# Mutational analysis of a minibinder against a bacterial GNAT family protein

The target is a bacterial GNAT family protein.

Target sequence: MTQTDIEFVPLEEIDEARLVALMNDARVRKHLPLLAGAFSREDCRAFVAAKRRLWTEHGHGPWAILVHGEFAGWGGVQPEHGEADLALVLDPRFWGWGRRILRAIVARAFDELELDAITALLPPSRANRQAITRLGFVEAGHSMIDGQPFVRYSLANTHQRRSPDLSANTG

Starting binder sequence: NEEEFKKIYEILKELYREAEKYKDDPEARELMEILVELMALIYSGLFGNIPSLFQLFLNDEDDEDEEA

Folding the sequences together gives this model.
């Protein structure tokens, strides 16, 4: 009897040293606009507490991600300007797992968290667009962030059958 | 401004490290919890606008083989 390959657990369940090591990995840091200086144990506690506040205040946020029982990174759907925005930071040992992890995040966001939609911001790379569009994301605009262009993608929850609260049928 | 929040954040980290030296004292542990919550609030303001990038496809050669 095998467990699922991918598990999601609260960030506070992960050994602090593992999170600190991930966020200080030079290959990972290239993709994170972190403030100067090392990611300290204190930064990690602030980070974990900040992400827990997202869950408390909005009902969704990121998880720690395990692959075959090993800590692989963190990610999920974070509240950002009224949207549920995809985030994913993986240990380089698990970079080949990204598409599988993304599918699992989407499934949890729609089936467990019952979110209406998910957004992602991606650079205008052809490979990234194919991976995203194969999961059903559609281009939904463009953004400039720190002078760099991004393509905004959106994925609607097609499994959602509940109408919004019918008492909100104002018009 | 952002520079002032960075300075406050670093001061909170120093206070946390000092309180941690006395963590056997219940008052020090309570202070540590308050400091983490304050740091978390400022952390969100300093880092909360980071765009999400997928690290899934660092190679262009991730392909459609999974359909098979």

All structures here are computer models, and every effect on binding is predicted from them rather than measured.

## 1. L53P

Taken alone, the L53P variant may well bind about as tightly as the template, the best design so far and here the starting binder. Binder Leu53, in the loop after helix 2, packs against target Phe150. The pose shifts with proline, which lies against target His31, Leu32 and Val89, while binder Asn49 and Ser52 gain hydrogen bonds. One set of contacts apparently substitutes for another, and the template is unchanged.

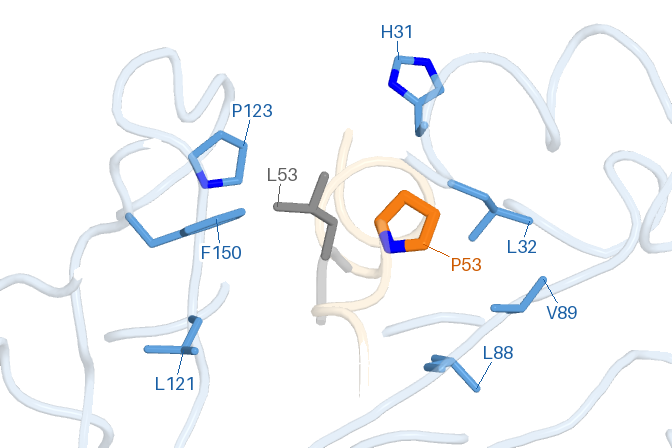
L53P near target His31, Leu32, Val89 and Phe150, with the old side chain gray, the new one orange and target residues blue. Throughout, dashed lines are the polar contacts of just the one model drawn; the text counts only contacts that most of the models share.

## 2. K13N and Y43G

Following K13N and Y43G, predicted affinity falls sharply relative to the template. Binder Lys13, on helix 1, packs on target Glu42 and forms a salt bridge with Asp43, while binder Tyr43, on helix 2, covers target Ala46 and Phe47. The variant cannot be placed reliably. Losing the charge, losing the ring or loosening a helix with glycine could each contribute, and the pair is dropped.

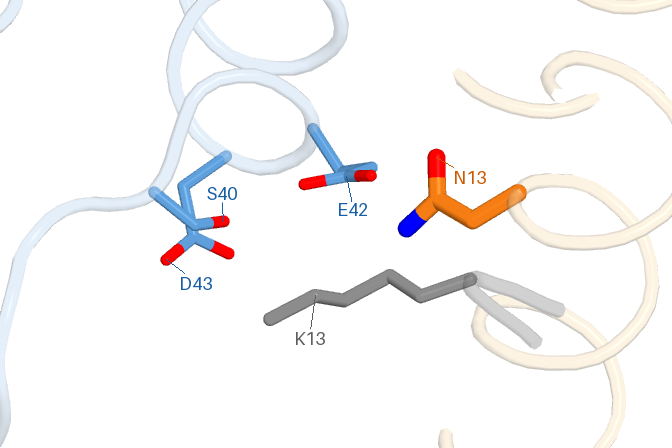
K13N beside target Ser40, Glu42 and Asp43.

## 3. D60N

The D60N change is not expected to alter affinity appreciably. Binder Asp60, a loop residue, has no lasting target contact, and asparagine only grazes target Trp95. Binder Asn49 gains a hydrogen bond to target Lys51 without evident benefit, and the template stands.

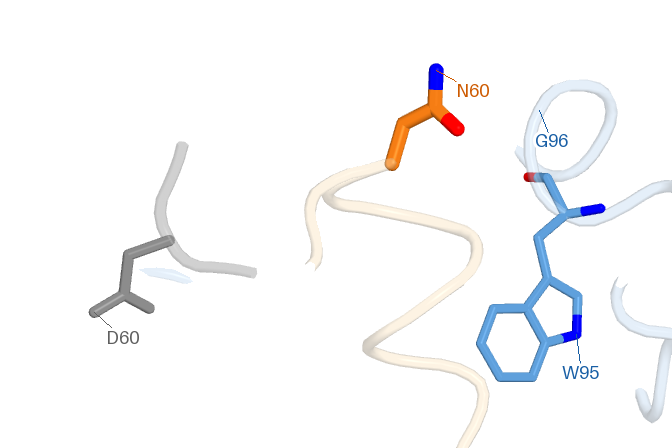
D60N near target Trp95 and Gly96, with the old binder superposed on the new pose.

## 4. Y43V

For Y43V, the prediction is a probable wash. Valine gives up the tyrosine's packing on target Ala46 and Phe47 and only brushes Ala50. In the shifted pose, binder Met39 meets target Glu42 and Ala46, and binder Gln55 meets target His31, which may compensate. The ring seems dispensable here, although the template retains it.

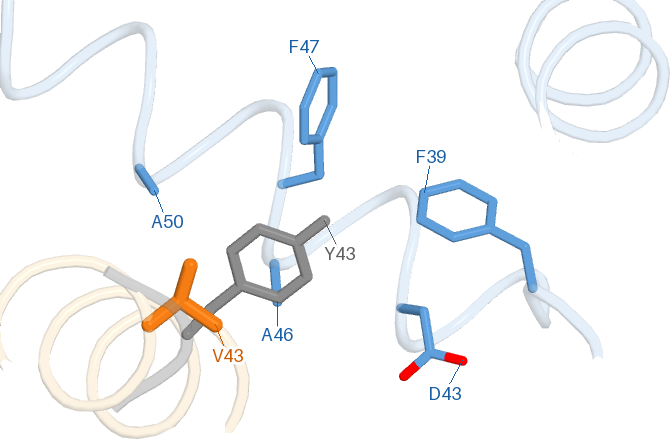
Y43V facing target Ala46, Phe47 and Ala50.

## 5. E2Q

On its own, the E2Q variant is predicted to bind much as the template does. Neither glutamate nor glutamine at the start of binder helix 1 engages the target consistently, so this charge probably matters little. The mutation is not kept.

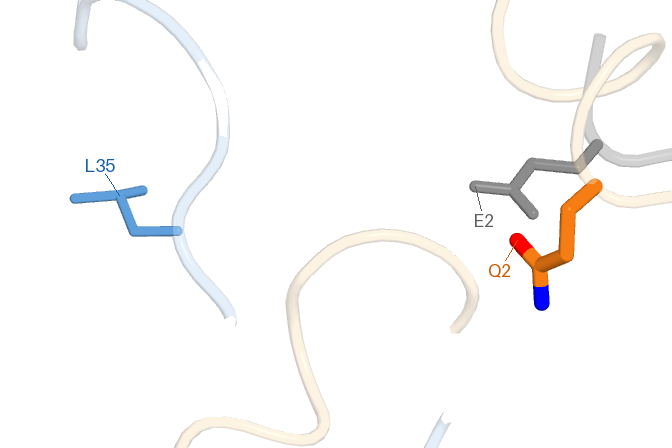
E2Q shown with target Leu35.

## 6. Q55E and D63N

After Q55E and D63N, modelled affinity is maintained. Binder loop position 55 trades a glancing contact with target Leu88 for one with Arg126, and position 63, on helix 3, loses its backbone hydrogen bond to target Arg99. The binder shifts, bringing its Leu53 onto target His31 and Leu32 and its Phe54 onto target Leu88. These changes seem to balance, and neither mutation is retained.

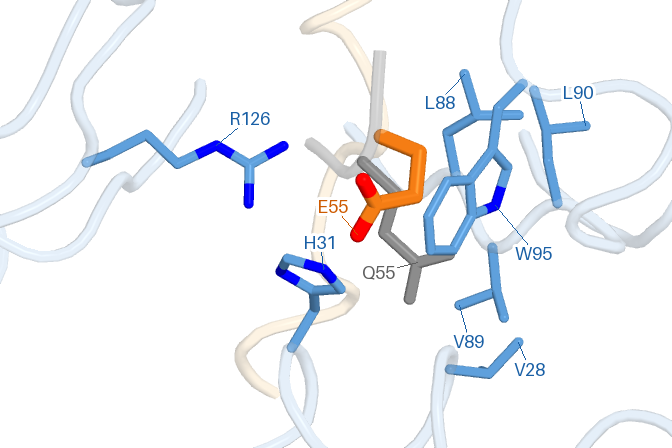
Q55E near target His31, Leu88 and Arg126.

## 7. E20Q and A40P

Together, E20Q and A40P greatly decrease the binder's predicted affinity. Binder Glu20, on helix 1, pairs with target Arg41, and binder Ala40, within helix 2, nestles against target Ala46, Ala49 and Ala50. No dependable pose emerges for the variant, which is discarded. Proline lacks the amide hydrogen that a helix needs and is a plausible cause, although this step does not separate the mutations.

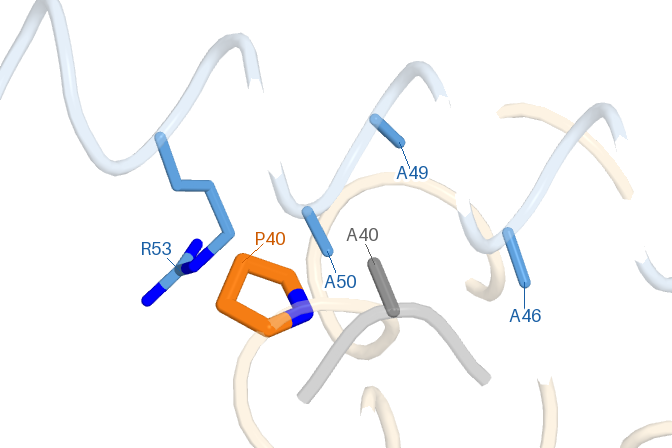
A40P facing target Ala46, Ala49 and Ala50, with the variant superposed on the earlier pose.

## 8. E20Y

E20Y is computed to be roughly neutral. Tyrosine replaces the salt bridge to target Arg41 with packing on the same residue and removes a negative charge close to target Glu42. Binder Ala40 loses contact with target Ala46. Position 20 apparently does not require an acid, which adds to the suspicion on A40P. The template stays.

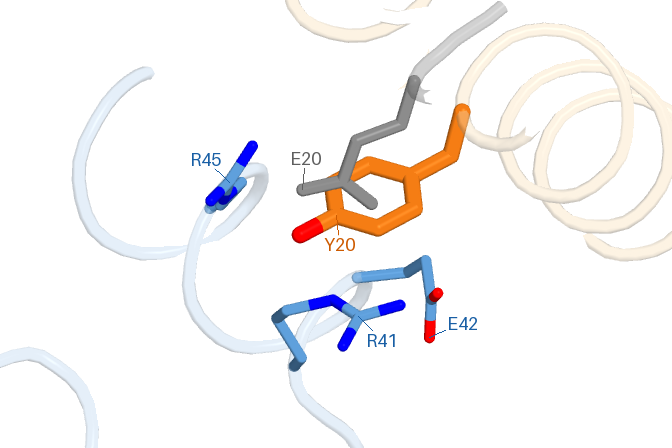
E20Y beside target Arg41, Glu42 and Arg45.

## 9. P51Y

By itself, the P51Y variant is expected to bind about as tightly as the template. Binder loop residue Pro51 makes no regular target contact, whereas tyrosine packs on target Leu32 and Leu35. Binder Glu20 also gains a salt bridge to target Arg45, but binder Tyr16, Val36 and Ala40 lose some packing. This may cancel the gains, and tyrosine is not adopted.

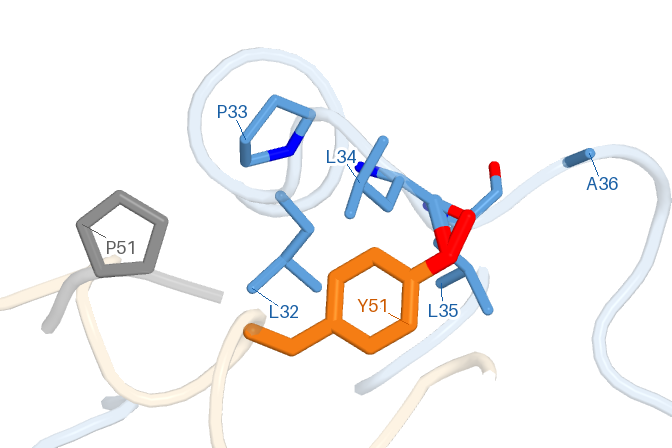
P51Y near target Leu32 and Leu35, with the old binder superposed on the new pose.

## 10. K6F and F54M

With K6F and F54M, predicted affinity holds at the template's level. Binder position 6, on helix 1, has no persistent contact with either side chain. In the loop, methionine loses Phe54's faint contact with target Leu88. The pose shifts and binder Ala40 leaves target Ala46. Neither new side chain finds a steady partner, and the starting binder remains the template.

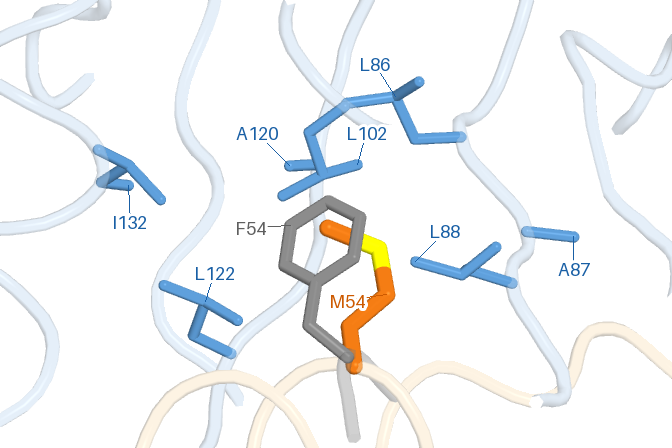
F54M near target Leu86, Leu88 and Leu122.

## 11. R17T

The R17T change decreases the binder's modelled affinity. Binder Arg17, on helix 1, both packs against target Glu42 and forms a salt bridge with it, whereas the short, neutral threonine scarcely reaches it. As the pose shifts, binder Val36 loses target Arg45, and new contacts from binder Glu20 and Met39 seem insufficient to compensate. Arginine is kept, its length and charge probably suiting this acidic site.

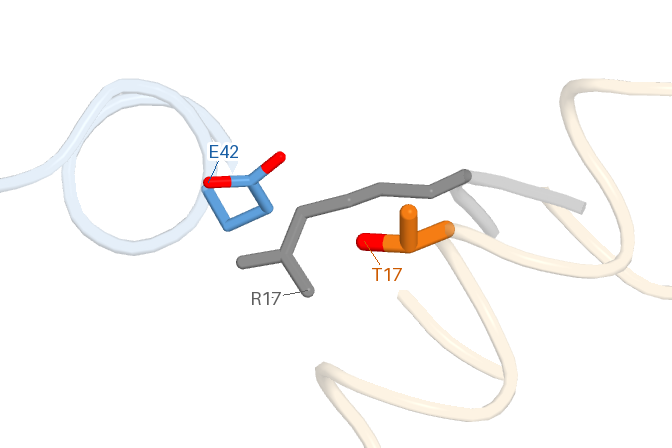
R17T opposite target Glu42.

## 12. N49R and P51G

For N49R with P51G, the prediction is a probable improvement. At the end of binder helix 2, Asn49 only skims target Glu80 and His81, but arginine forms a salt bridge with Glu80 and packs on it and Ile145. Binder Gly51 makes a backbone-to-backbone hydrogen bond with target Leu88, a strand residue that Pro51 did not engage.

Binder Gly48 also gains a backbone hydrogen bond to target Lys51, and binder Ile50 and Glu20 gain contacts, although Ala40 loses target Ala46. Charge pairing and a more pliable backbone could both help, and neither mutation can take sole credit. This variant becomes the template.

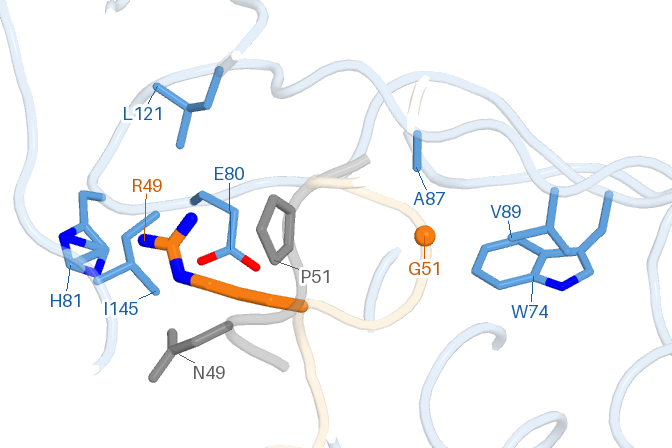
N49R and P51G near target Glu80, Ala87 and Ile145, with the old binder superposed on the new pose.

## 13. K13R

Taken alone, the K13R variant may well bind far less tightly than the new template. Like lysine, arginine packs on target Glu42 and pairs with Asp43, and binder Met39 even gains packing on target Ala46. The contacts do not explain the loss. Lysine is retained.

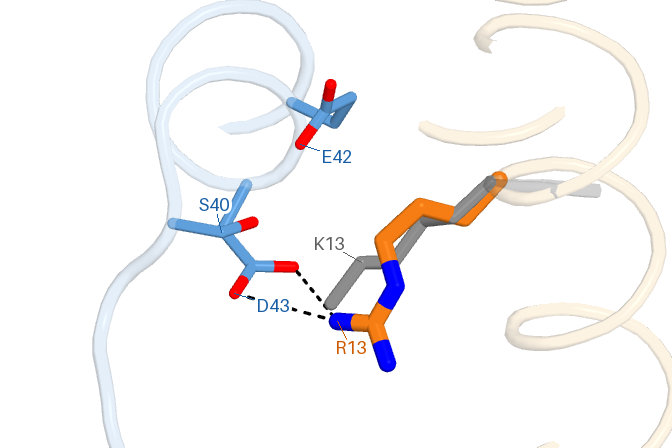
K13R beside target Ser40, Glu42 and Asp43.

## 14. A40K and F57L

Following A40K and F57L, computed affinity drops steeply. In the template, binder Ala40 sits against target Ala49 and Ala50, and binder loop residue Phe57 packs on target Leu88, Val89, Leu90 and Trp95. The variant has no trustworthy pose and is set aside. Lysine may crowd the closely apposed helices, leucine may cover the hydrophobic patch poorly, or both.

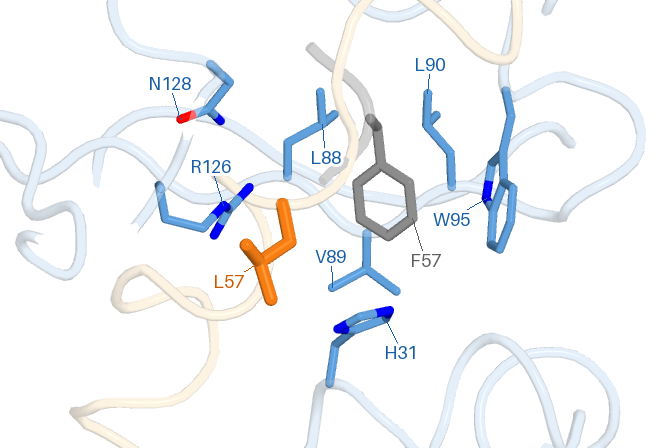
F57L near target Leu88, Val89, Leu90 and Trp95, with the variant superposed on the earlier pose.

## 15. E37W

The E37W change strongly decreases the binder's expected affinity. Binder Glu37, on helix 2, forms a salt bridge with target Arg53. Tryptophan packs against that arginine but offers no countercharge, and binder Ala40 regains target Ala46 to no avail. The ion pair appears more valuable than the packing, so glutamate stays.

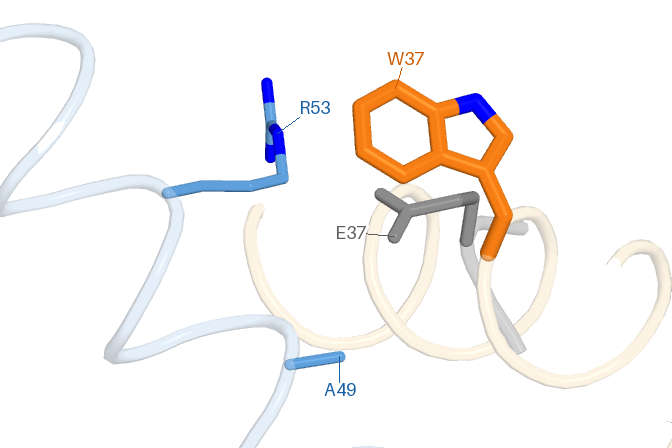
E37W beside target Ala49 and Arg53.

## 16. L53P

L53P, now made alongside Arg49 and Gly51, is a probable improvement in predicted binding. Proline packs on target Leu121, Ile145 and Phe150, just as leucine does in this template. The gains lie nearby: binder Ile50 trades target Leu34 for Met23 and Phe47, and binder Ser52 hydrogen-bonds to the backbone of target Leu86.

Proline restricts backbone rotation and may hold the loop in a shape that fits the target's strands. Since the same mutation is neutral in step 1, its benefit seems to depend on the altered neighbours. This variant becomes the template.

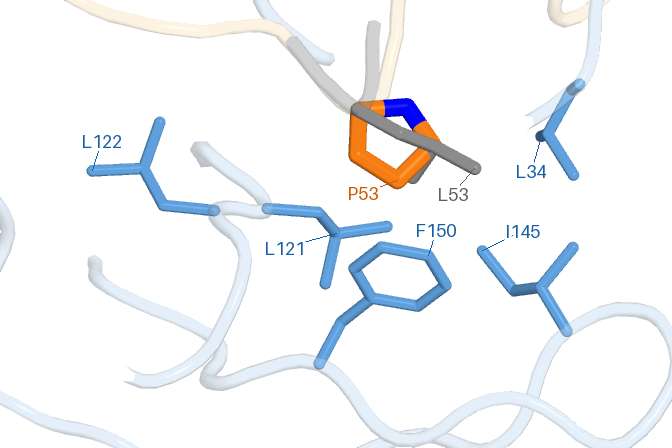
L53P against target Leu121, Ile145 and Phe150.

## 17. F57L

On its own, the F57L variant is predicted to bind much more weakly than the template. Binder Phe57 now packs on target His31 and Trp95, whereas leucine leaves both and merely grazes Pro123 and Asn128. Binder Arg49 also loses its packing on target Glu80 and its salt bridge to Asp85, and binder Ile50 loses target Met23, despite new contacts from Arg49 and Leu56. The aromatic ring probably helps seat the whole loop, and it is kept. F57L may therefore account for at least part of the loss in step 14.

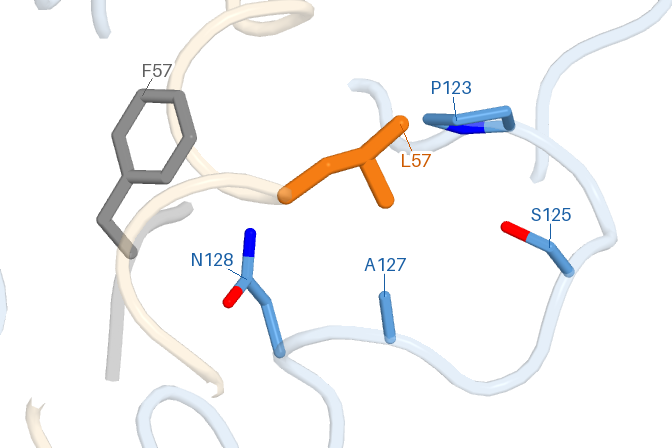
F57L near target Pro123 and Asn128, with the old binder superposed on the new pose.

## 18. I50L and D63N

After I50L and D63N, predicted affinity decreases. Binder Ile50 packs among target Met23, Leu35, Phe47 and Trp74, but leucine reaches only Met23 and Leu35. Binder position 63 goes from no stable contact to brushing target Gly96. Binder Pro53 and Phe57 lose some packing, Phe54 loses its backbone hydrogen bond to target Leu121, and binder Glu2 approaches the like-charged target Asp146. Leucine's different branching is the likelier cause, since D63N is tolerated in step 6, but it is not tested alone. Both are dropped.

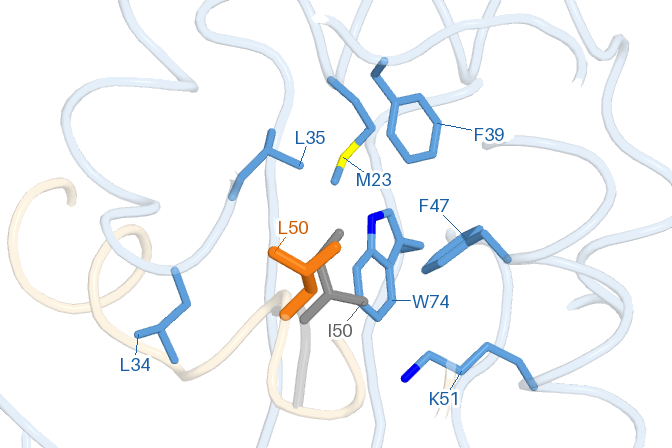
I50L among target Met23, Leu35, Phe47 and Trp74.

## 19. E64R

The E64R change lowers the binder's computed affinity. Neither side chain on binder helix 3 contacts the target steadily, so direct contacts offer no explanation. The pose shifts, however: binder Ile50 loses target Phe47, and binder Phe54 loses its packing on target Ala120 and its backbone hydrogen bond to Leu121. The charge reversal may act indirectly, and the template is retained.

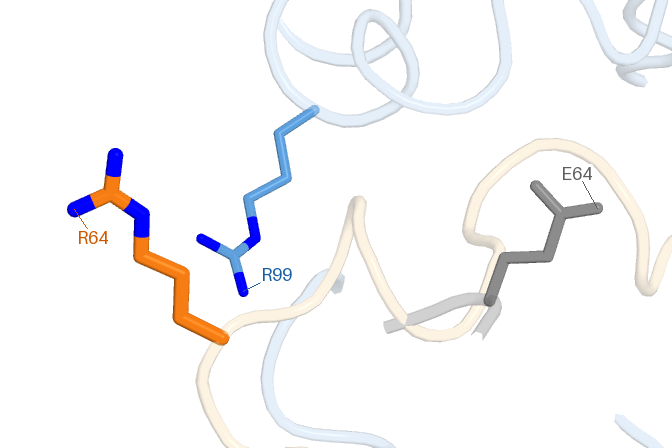
E64R shown with target Arg99, with the old binder superposed on the new pose.

## The final design and what the target favors

The best design is the template from step 16, carrying N49R, P51G and L53P. It has a confidently modelled interface and is predicted to bind far better than the starting binder.

Final binder sequence: NEEEFKKIYEILKELYREAEKYKDDPEARELMEILVELMALIYSGLFGRIGSPFQLFLNDEDDEDEEA

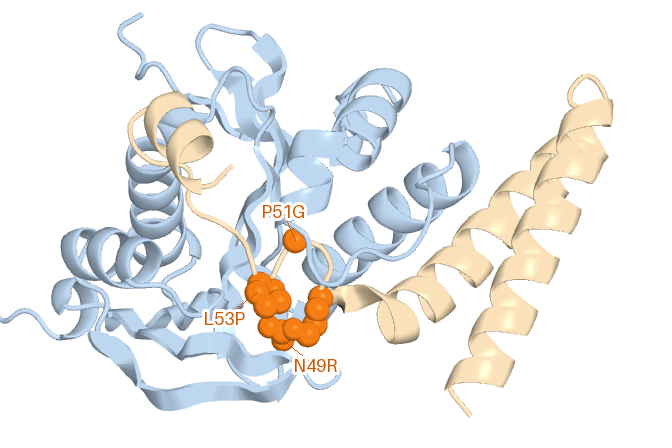
The final complex, with the target pale blue, the binder pale orange and the side chains that differ from the start as orange spheres.

Against the target helix bearing Glu42, Asp43 and Arg53, the predictions favor complementary charges: binder Arg17, Lys13 and Glu37, respectively. Small Ala40 appears suited to the target's Ala49 and Ala50, although its replacements are tested only in pairs. Binder positions 20 and 43 tolerate at least some change.

The predicted gains come from binder residues 49 to 53. The models favor Arg49 against target Glu80 and Asp85, together with Gly51 for backbone bonding to target Leu88, and in that setting Pro53 against target Leu121, Ile145 and Phe150. They also favor β-branched Ile50 in the hydrophobic pocket lined by target Phe47 and Trp74, and aromatic Phe57 against target His31 and Trp95. Binder Ser52 and Phe54 add hydrogen bonds to the target's strands.

The predictions argue against removing the charge at binder position 17 or 37, reversing it at 64, and probably placing proline or a long side chain at 40. They also caution that conservative mutations such as K13R and F57L can be very costly, and that a mutation's value can change with its neighbours.